# Antibody Fv variants against a Chromatiaceae sulfurtransferase

Target sulfurtransferase: MFTTTTELAGRTLEFNKAGYLVSFDDWDREIAQALASQEGLALTERHWKVIEFLRAYYRIHEIPPSPRVIIQAIGQELSVYGPYTRKHLEALFLNGGCKQACRIAGLPRAYCQFC

Starting Fv, with each chain numbered sequentially: VH: EVQLVQSGAEVKKPGSSVKVSCKASGGSISNYGISWVRQAPGQGLEWMGAIIPRFGLINYAQKFQGRVTITADESTSTAYMELSSLRSEDTAVYYCARRFEEHFERRYWGQGTLVTVSS VL: NFMLTQPHSVSESPGKTVTISCTRSSGSTEPFYVQWYQQRPGSAPTTVIYEDVKRPSGVPDRFSGSIDSSSNSASLTISGLKTEDEADYYCQSFDQKSESKVFGGGTKLTVL

Structure prediction before any mutation:
Amino acid sequence: MFTTTTELAGRTLEFNKAGYLVSFDDWDREIAQALASQEGLALTERHWKVIEFLRAYYRIHEIPPSPRVIIQAIGQELSVYGPYTRKHLEALFLNGGCKQACRIAGLPRAYCQFC
Amino acid sequence: EVQLVQSGAEVKKPGSSVKVSCKASGGSISNYGISWVRQAPGQGLEWMGAIIPRFGLINYAQKFQGRVTITADESTSTAYMELSSLRSEDTAVYYCARRFEEHFERRYWGQGTLVTVSS
Amino acid sequence: NFMLTQPHSVSESPGKTVTISCTRSSGSTEPFYVQWYQQRPGSAPTTVIYEDVKRPSGVPDRFSGSIDSSSNSASLTISGLKTEDEADYYCQSFDQKSESKVFGGGTKLTVL
Repeated sequence: MFTTTTELAGRTLEFNKAGYLVSFDDWDREIAQALASQEGLALTERHWKVIEFLRAYYRIHEIPPSPRVIIQAIGQELSVYGPYTRKHLEALFLNGGCKQACRIAGLPRAYCQFC
Repeated sequence: EVQLVQSGAEVKKPGSSVKVSCKASGGSISNYGISWVRQAPGQGLEWMGAIIPRFGLINYAQKFQGRVTITADESTSTAYMELSSLRSEDTAVYYCARRFEEHFERRYWGQGTLVTVSS
Repeated sequence: NFMLTQPHSVSESPGKTVTISCTRSSGSTEPFYVQWYQQRPGSAPTTVIYEDVKRPSGVPDRFSGSIDSSSNSASLTISGLKTEDEADYYCQSFDQKSESKVFGGGTKLTVL
């Protein structure tokens, strides 16, 4: 297993080669903000809603939700000017869409490849 | 420490319904949710469904779609599983389960509720 | 929809090592974490492995999990077998298509 130790928000954390947090439970909002900042992303209320849903879904199912599931569950809450689409969701996370979302949400590497 | 405490054993007639409760002591079920699994005598584990109350998200296993209803009362930290149109094949121990994680991953199962369906 | 296939039973002597397989009938095990549960008679299951290879606190390090992508399978290995390890063992994964957890049929471990 190839991992890298990194200091973020005053904490020492372990990441895999693809930049995913190794331990799901080591995550908090400060870590998420630090990860987003490293990628030049300013987290908005919409970002936080997606991140919180990703983590809640993963706690029960041990897999990240698909874009369809995200939109079905919180799409109306994300909407301003009509139905929220997969394209809108991908645009929210500019550097890889759901893969970026999964990294910032602290989800394990293996499942974020199937967004 | 979190415990999941389930309601007591029940004896039911075919065609009736049963509602099993699962109370989480020491924690909220809002973000963590509750999963339901059953085990018929001498058989393996069978997933029935789950609920994540904060997001109104409920998932049912296809086998139970239409007969199972999973609900939650966040104010009492209690989840419920109701199975209707009971048959003798529904005789089983019914478990609730939950994943707890702050800085240490833990998984908790309730003690199980035996439901016996007989005429 | 896929199935997880486990051997019906395995047996081995105290102090030895046993490996219990869990084979996915279709799709790939690699993208989906596998959990392992131990269940003693009359008791609720307990987790011995989560996320393929991780042990919850309190589970002895003689329990280990692994994935073999080439055979589309997961394995639970118990070294230094003790009589207290005699139990039923279940693997579990997730079916993305049906959004459901799937359990293997279970393996009865006998320690002779």

All structures and mutation effects here are inferred from computational predictions, not measured.

## Heavy-chain E102D

Q: Heavy-chain Glu102, in CDR-H3, only grazes target Asp25. What does shortening it to aspartate do?

A: The mutation is predicted to be beneficial, and this variant becomes the current lead. Asp102 stays just as peripheral, but heavy-chain Ile52 now meets target Tyr57, and heavy-chain Arg99 gains contacts with target Glu62 and the backbone of target Arg59. The benefit is probably indirect.

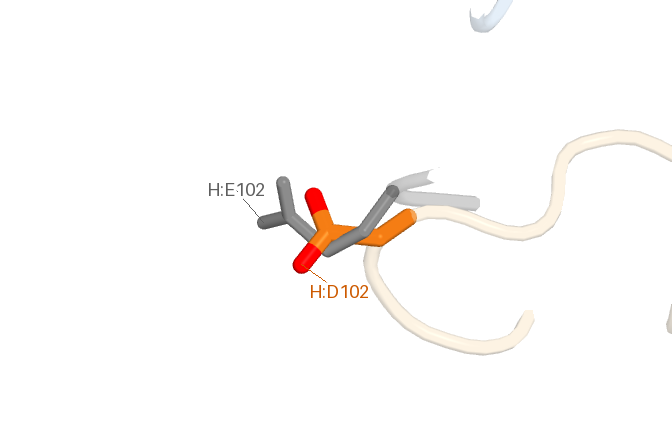
Heavy-chain E102D, with the old side chain gray and the new one orange; target residues, blue in close-ups, are too distant to appear here. Each close-up shows one of several predicted models, with close polar atoms joined by dashes; the description keeps to bonds found in a majority of the models.

## Heavy-chain F55M

Q: In CDR-H2, heavy-chain Phe55 rests against target Glu52, Phe53, Ala56 and Ile74. How does methionine fare there?

A: Computed binding goes down sharply. The variant cannot be placed reliably on the target. A flexible chain presumably covers this largely nonpolar helical patch less well than a flat ring.

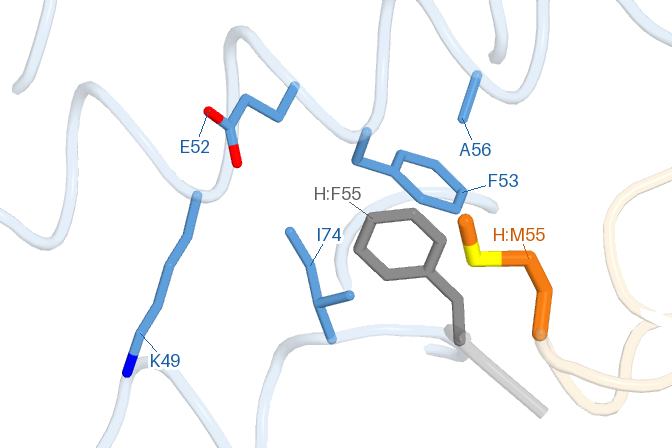
Heavy-chain F55M, with target Lys49, Glu52, Phe53, Ala56 and Ile74.

## Light-chain F94N

Q: Light-chain Phe94, in CDR-L3, lies against target His61 and Ile63. What happens with asparagine?

A: This mutation is expected to hurt. Asn94 only brushes target His61, Glu62 and Ile63, suggesting that a small polar group cannot replace the ring's packing. Among other shifts, light-chain Gln35 loses contact with target Glu62.

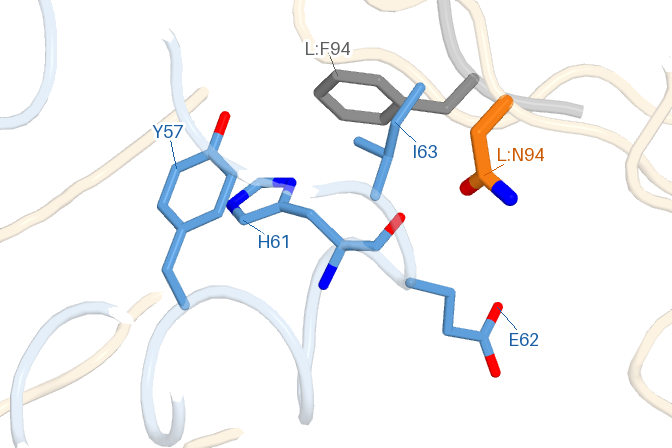
Light-chain F94N, with target Tyr57, His61, Glu62 and Ile63.

## Light-chain K54Y

Q: Light-chain Lys54, in CDR-L2, hydrogen-bonds to the backbone of target Val22. What if it becomes tyrosine?

A: Predicted affinity is lower than the current lead's. Tyr54 leans on target Met1 instead, which apparently does not repay the lost hydrogen bond. Heavy-chain Phe104 also loses its packing against target Arg59.

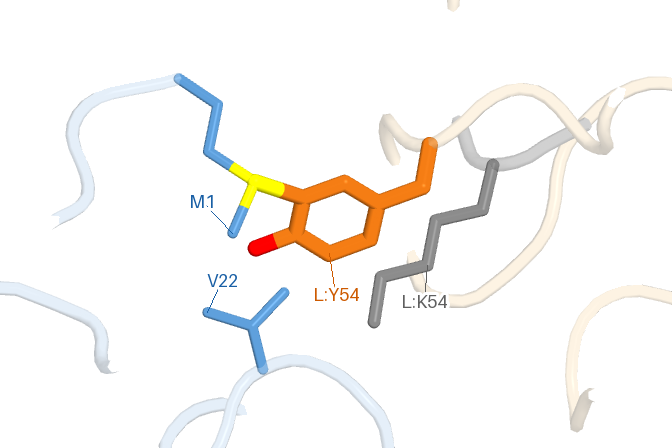
Light-chain K54Y, with target Met1 and Val22.

## Light-chain P31T

Q: In CDR-L1, light-chain Pro31 sits against target Phe114. What is the effect of threonine?

A: The variant comes out far behind in the prediction. Thr31 still touches target Phe114, so the local contact does not explain the drop. Proline's rigidity may hold the loop in shape, and heavy-chain Glu105 now approaches the like-charged target Asp25.

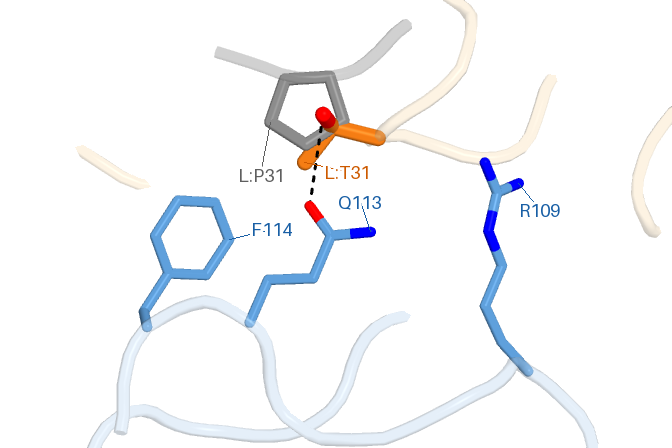
Light-chain P31T, with target Arg109, Gln113 and Phe114.

## Heavy-chain G33A

Q: Heavy-chain Gly33, in CDR-H1, makes glancing contact with target Ile60. What does alanine's added methyl group do?

A: It is predicted to be strongly deleterious. No dependable binding arrangement emerges. There may be no room for a side chain, or the loop may need glycine's backbone freedom.

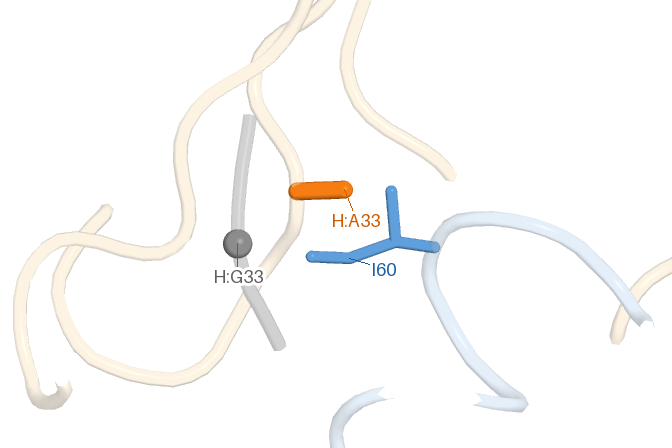
Heavy-chain G33A, with target Ile60.

## Heavy-chain R54Y+R99D

Q: Heavy-chain Arg54 (CDR-H2) forms a salt bridge with target Glu52, near the like-charged target Lys49. Heavy-chain Arg99 (CDR-H3) pairs with target Glu62 and hydrogen-bonds to the backbone of target Arg59. What if they become tyrosine and aspartate, respectively?

A: Predicted affinity is far lower. The complex's geometry becomes uncertain. Neither salt bridge can form, and Asp99 may repel target Glu62, but the mutations' effects cannot be separated.

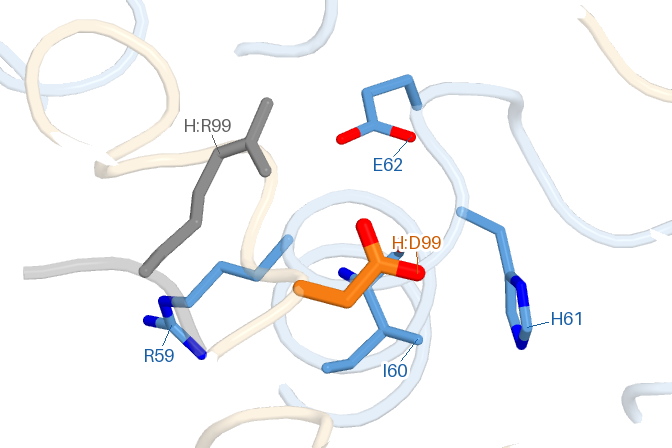
Heavy-chain R99D, overlaid on the earlier design's pose, with target Arg59, Ile60, His61 and Glu62.

## Light-chain P31W

Q: How does tryptophan compare with light-chain Pro31, which contacts target Phe114?

A: It is expected to hurt badly. Trp31 meets target Gln113, leaving target Phe114 to light-chain Phe32, while heavy-chain Phe104 shifts from target Arg59 to Asp25. As with threonine, losing proline's backbone constraint is a plausible cause.

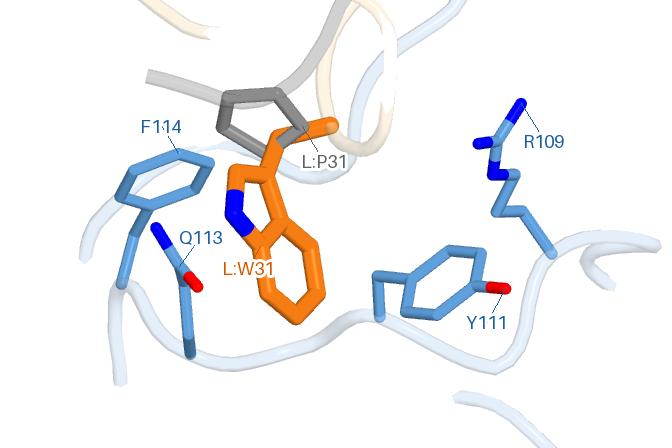
Light-chain P31W, with target Arg109, Tyr111, Gln113 and Phe114.

## Light-chain P31G+K54M

Q: Light-chain Pro31 touches target Phe114, and light-chain Lys54 bonds to the backbone of target Val22. What follows from making them glycine and methionine?

A: Computed binding falls steeply. The prediction settles on no trustworthy orientation. Glycine probably loosens the loop, and methionine's side chain cannot donate the hydrogen bond; either or both could be responsible.

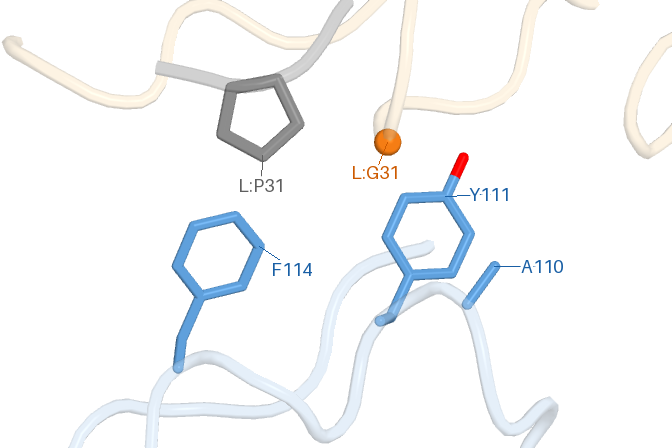
Light-chain P31G, with target Ala110, Tyr111 and Phe114.

## Heavy-chain Y32E+F100P

Q: Heavy-chain Tyr32 (CDR-H1) lies against target Arg59, while heavy-chain Phe100 (CDR-H3) has no consistent target contact. What do glutamate and proline do in their places?

A: The pair comes out ahead in the prediction and joins E102D in the current lead. Both new residues only skim target Arg59, and some contacts elsewhere disappear, so contacts do not explain the gain. Glu32 might attract that arginine from a distance, or Pro100 might stiffen its loop, but neither is tested alone.

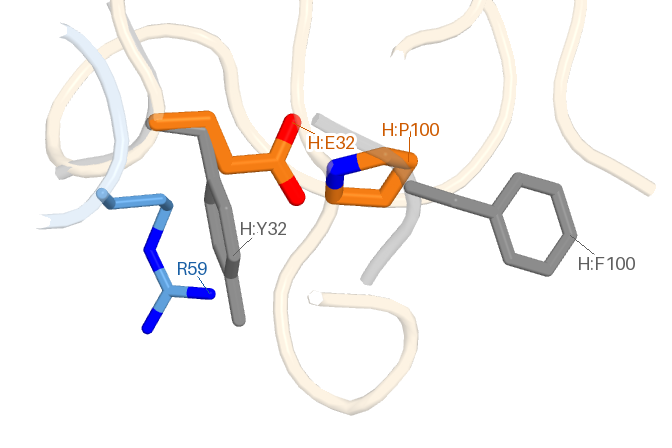
Heavy-chain Y32E+F100P, with target Arg59.

## Heavy-chain R99E + light-chain K54Y

Q: Heavy-chain Arg99 engages target Arg59 and Glu62, and light-chain Lys54 bonds to the backbone of target Val22. How do glutamate and tyrosine fare at these positions?

A: Together they are predicted to be highly deleterious. The new contacts cannot be assigned reliably. K54Y is unfavorable alone in an earlier variant, and reversing the charge beside target Glu62 likely adds to the cost.

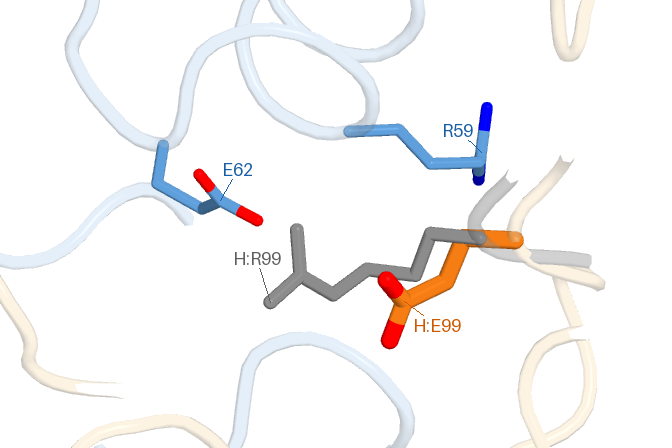
Heavy-chain R99E, with target Arg59 and Glu62.

## Heavy-chain I34L + light-chain E51Y

Q: Heavy-chain Ile34 (CDR-H1) scarcely reaches target Ile60, while light-chain Glu51 (CDR-L2) hydrogen-bonds to target Tyr58. What if they become leucine and tyrosine?

A: The variant falls far behind the current lead in the prediction. Its position on the target is unresolved. Bulky Tyr51 may disrupt the hydrogen bond, though Leu34 could also disturb the heavy chain's internal packing.

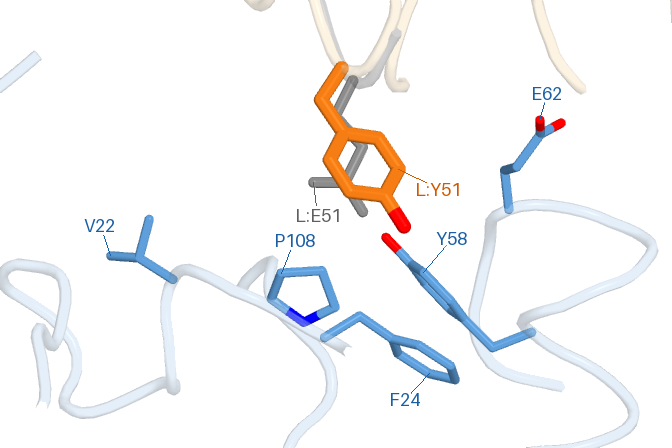
Light-chain E51Y, with target Val22, Phe24, Tyr58, Glu62 and Pro108.

## Heavy-chain N31D+L57M

Q: Heavy-chain Asn31 (CDR-H1) grazes target Ala56 and Arg59, and heavy-chain Leu57 (CDR-H2) nestles against target Phe53 and Tyr57. What do aspartate and methionine change?

A: The pair is predicted to be neutral and is not carried forward. Each new residue keeps its predecessor's contacts, suggesting that methionine is a comparable nonpolar partner for these rings.

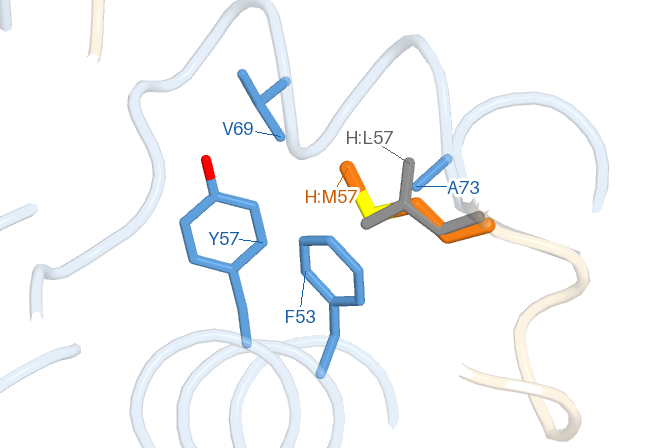
Heavy-chain L57M, with target Phe53, Tyr57, Val69 and Ala73.

## Heavy-chain L57Y

Q: What happens when heavy-chain Leu57, against target Phe53 and Tyr57, becomes tyrosine?

A: Computed binding goes up, and the mutation enters the current lead. The new tyrosine keeps those aromatic neighbors and adds packing and a hydrogen bond with target His61. Light-chain Glu99 also gains a hydrogen bond to target Tyr57, although light-chain Tyr33 loses contact with target Tyr58. A ring with a polar tip seems well suited to an aromatic patch bordered by histidine.

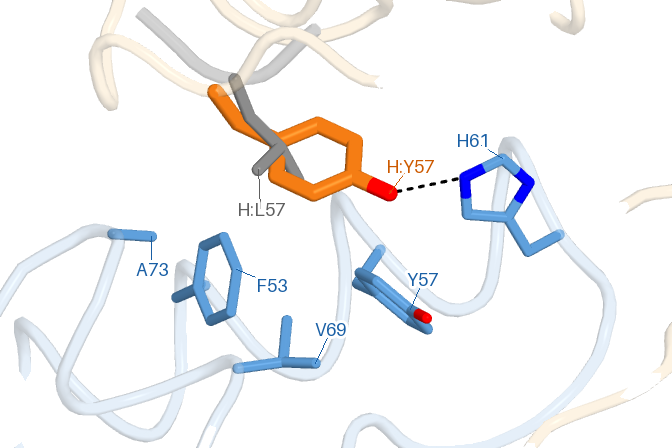
Heavy-chain L57Y, with target Phe53, Tyr57, His61, Val69 and Ala73.

## Heavy-chain N31R

Q: In the current lead, heavy-chain Asn31 makes a backbone hydrogen bond to target Arg59. What does arginine do in its place?

A: Predicted affinity is about the same, so Asn31 stays. Arg31 only brushes target Ala56 and Arg59. With the neutral variant containing N31D, this suggests a tolerant position at the interface's edge.

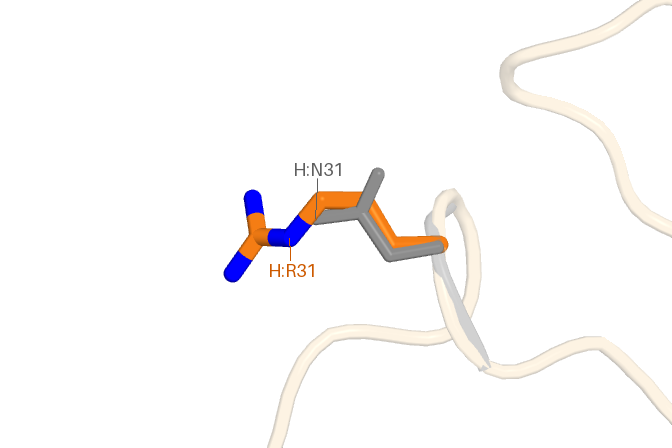
Heavy-chain N31R, with no target residue near enough to draw.

## Heavy-chain Y32E+L57Y+F100P+E102D

The best design overall carries these mutations and comes out far ahead of the starting Fv in the prediction, with a confidently modelled interface.

Final sequence: VH: EVQLVQSGAEVKKPGSSVKVSCKASGGSISNEGISWVRQAPGQGLEWMGAIIPRFGYINYAQKFQGRVTITADESTSTAYMELSSLRSEDTAVYYCARRPEDHFERRYWGQGTLVTVSS VL: NFMLTQPHSVSESPGKTVTISCTRSSGSTEPFYVQWYQQRPGSAPTTVIYEDVKRPSGVPDRFSGSIDSSSNSASLTISGLKTEDEADYYCQSFDQKSESKVFGGGTKLTVL

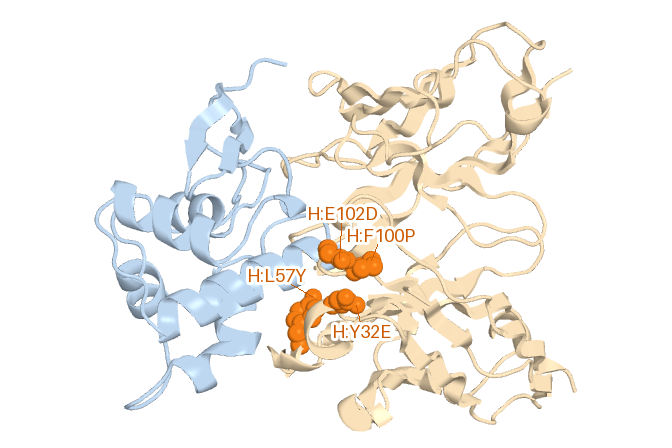
The final complex, with the target pale blue, the binder pale orange and the side chains that differ from the start as orange spheres.

## What this target wants from a binder

The predictions favor aromatic side chains on the target's helical face and adjoining loop: heavy-chain Phe55 against target Phe53, Ala56 and Ile74, heavy-chain Tyr57 reaching target His61, and light-chain Phe94 against target His61 and Ile63.

They also favor positive partners for the target's glutamates. Heavy-chain Arg99 and Arg107 and light-chain Lys101 form salt bridges with target Glu62, and heavy-chain Arg54 pairs with target Glu52, although none is mutated alone. Light-chain Lys54 and Glu51 supply hydrogen bonds to the target's Val22 backbone and Tyr58, respectively.

Loop shape appears to matter too. The predictions prefer proline at light-chain 31 and glycine at heavy-chain 33, along with heavy-chain Asp102 and the heavy-chain Glu32 and Pro100 pair, while heavy-chain 31 looks permissive. They disfavor removing the interface rings at heavy-chain 55 and light-chain 94, giving up the CDR-L2 hydrogen bonds, and combinations that put an acid beside target Glu62.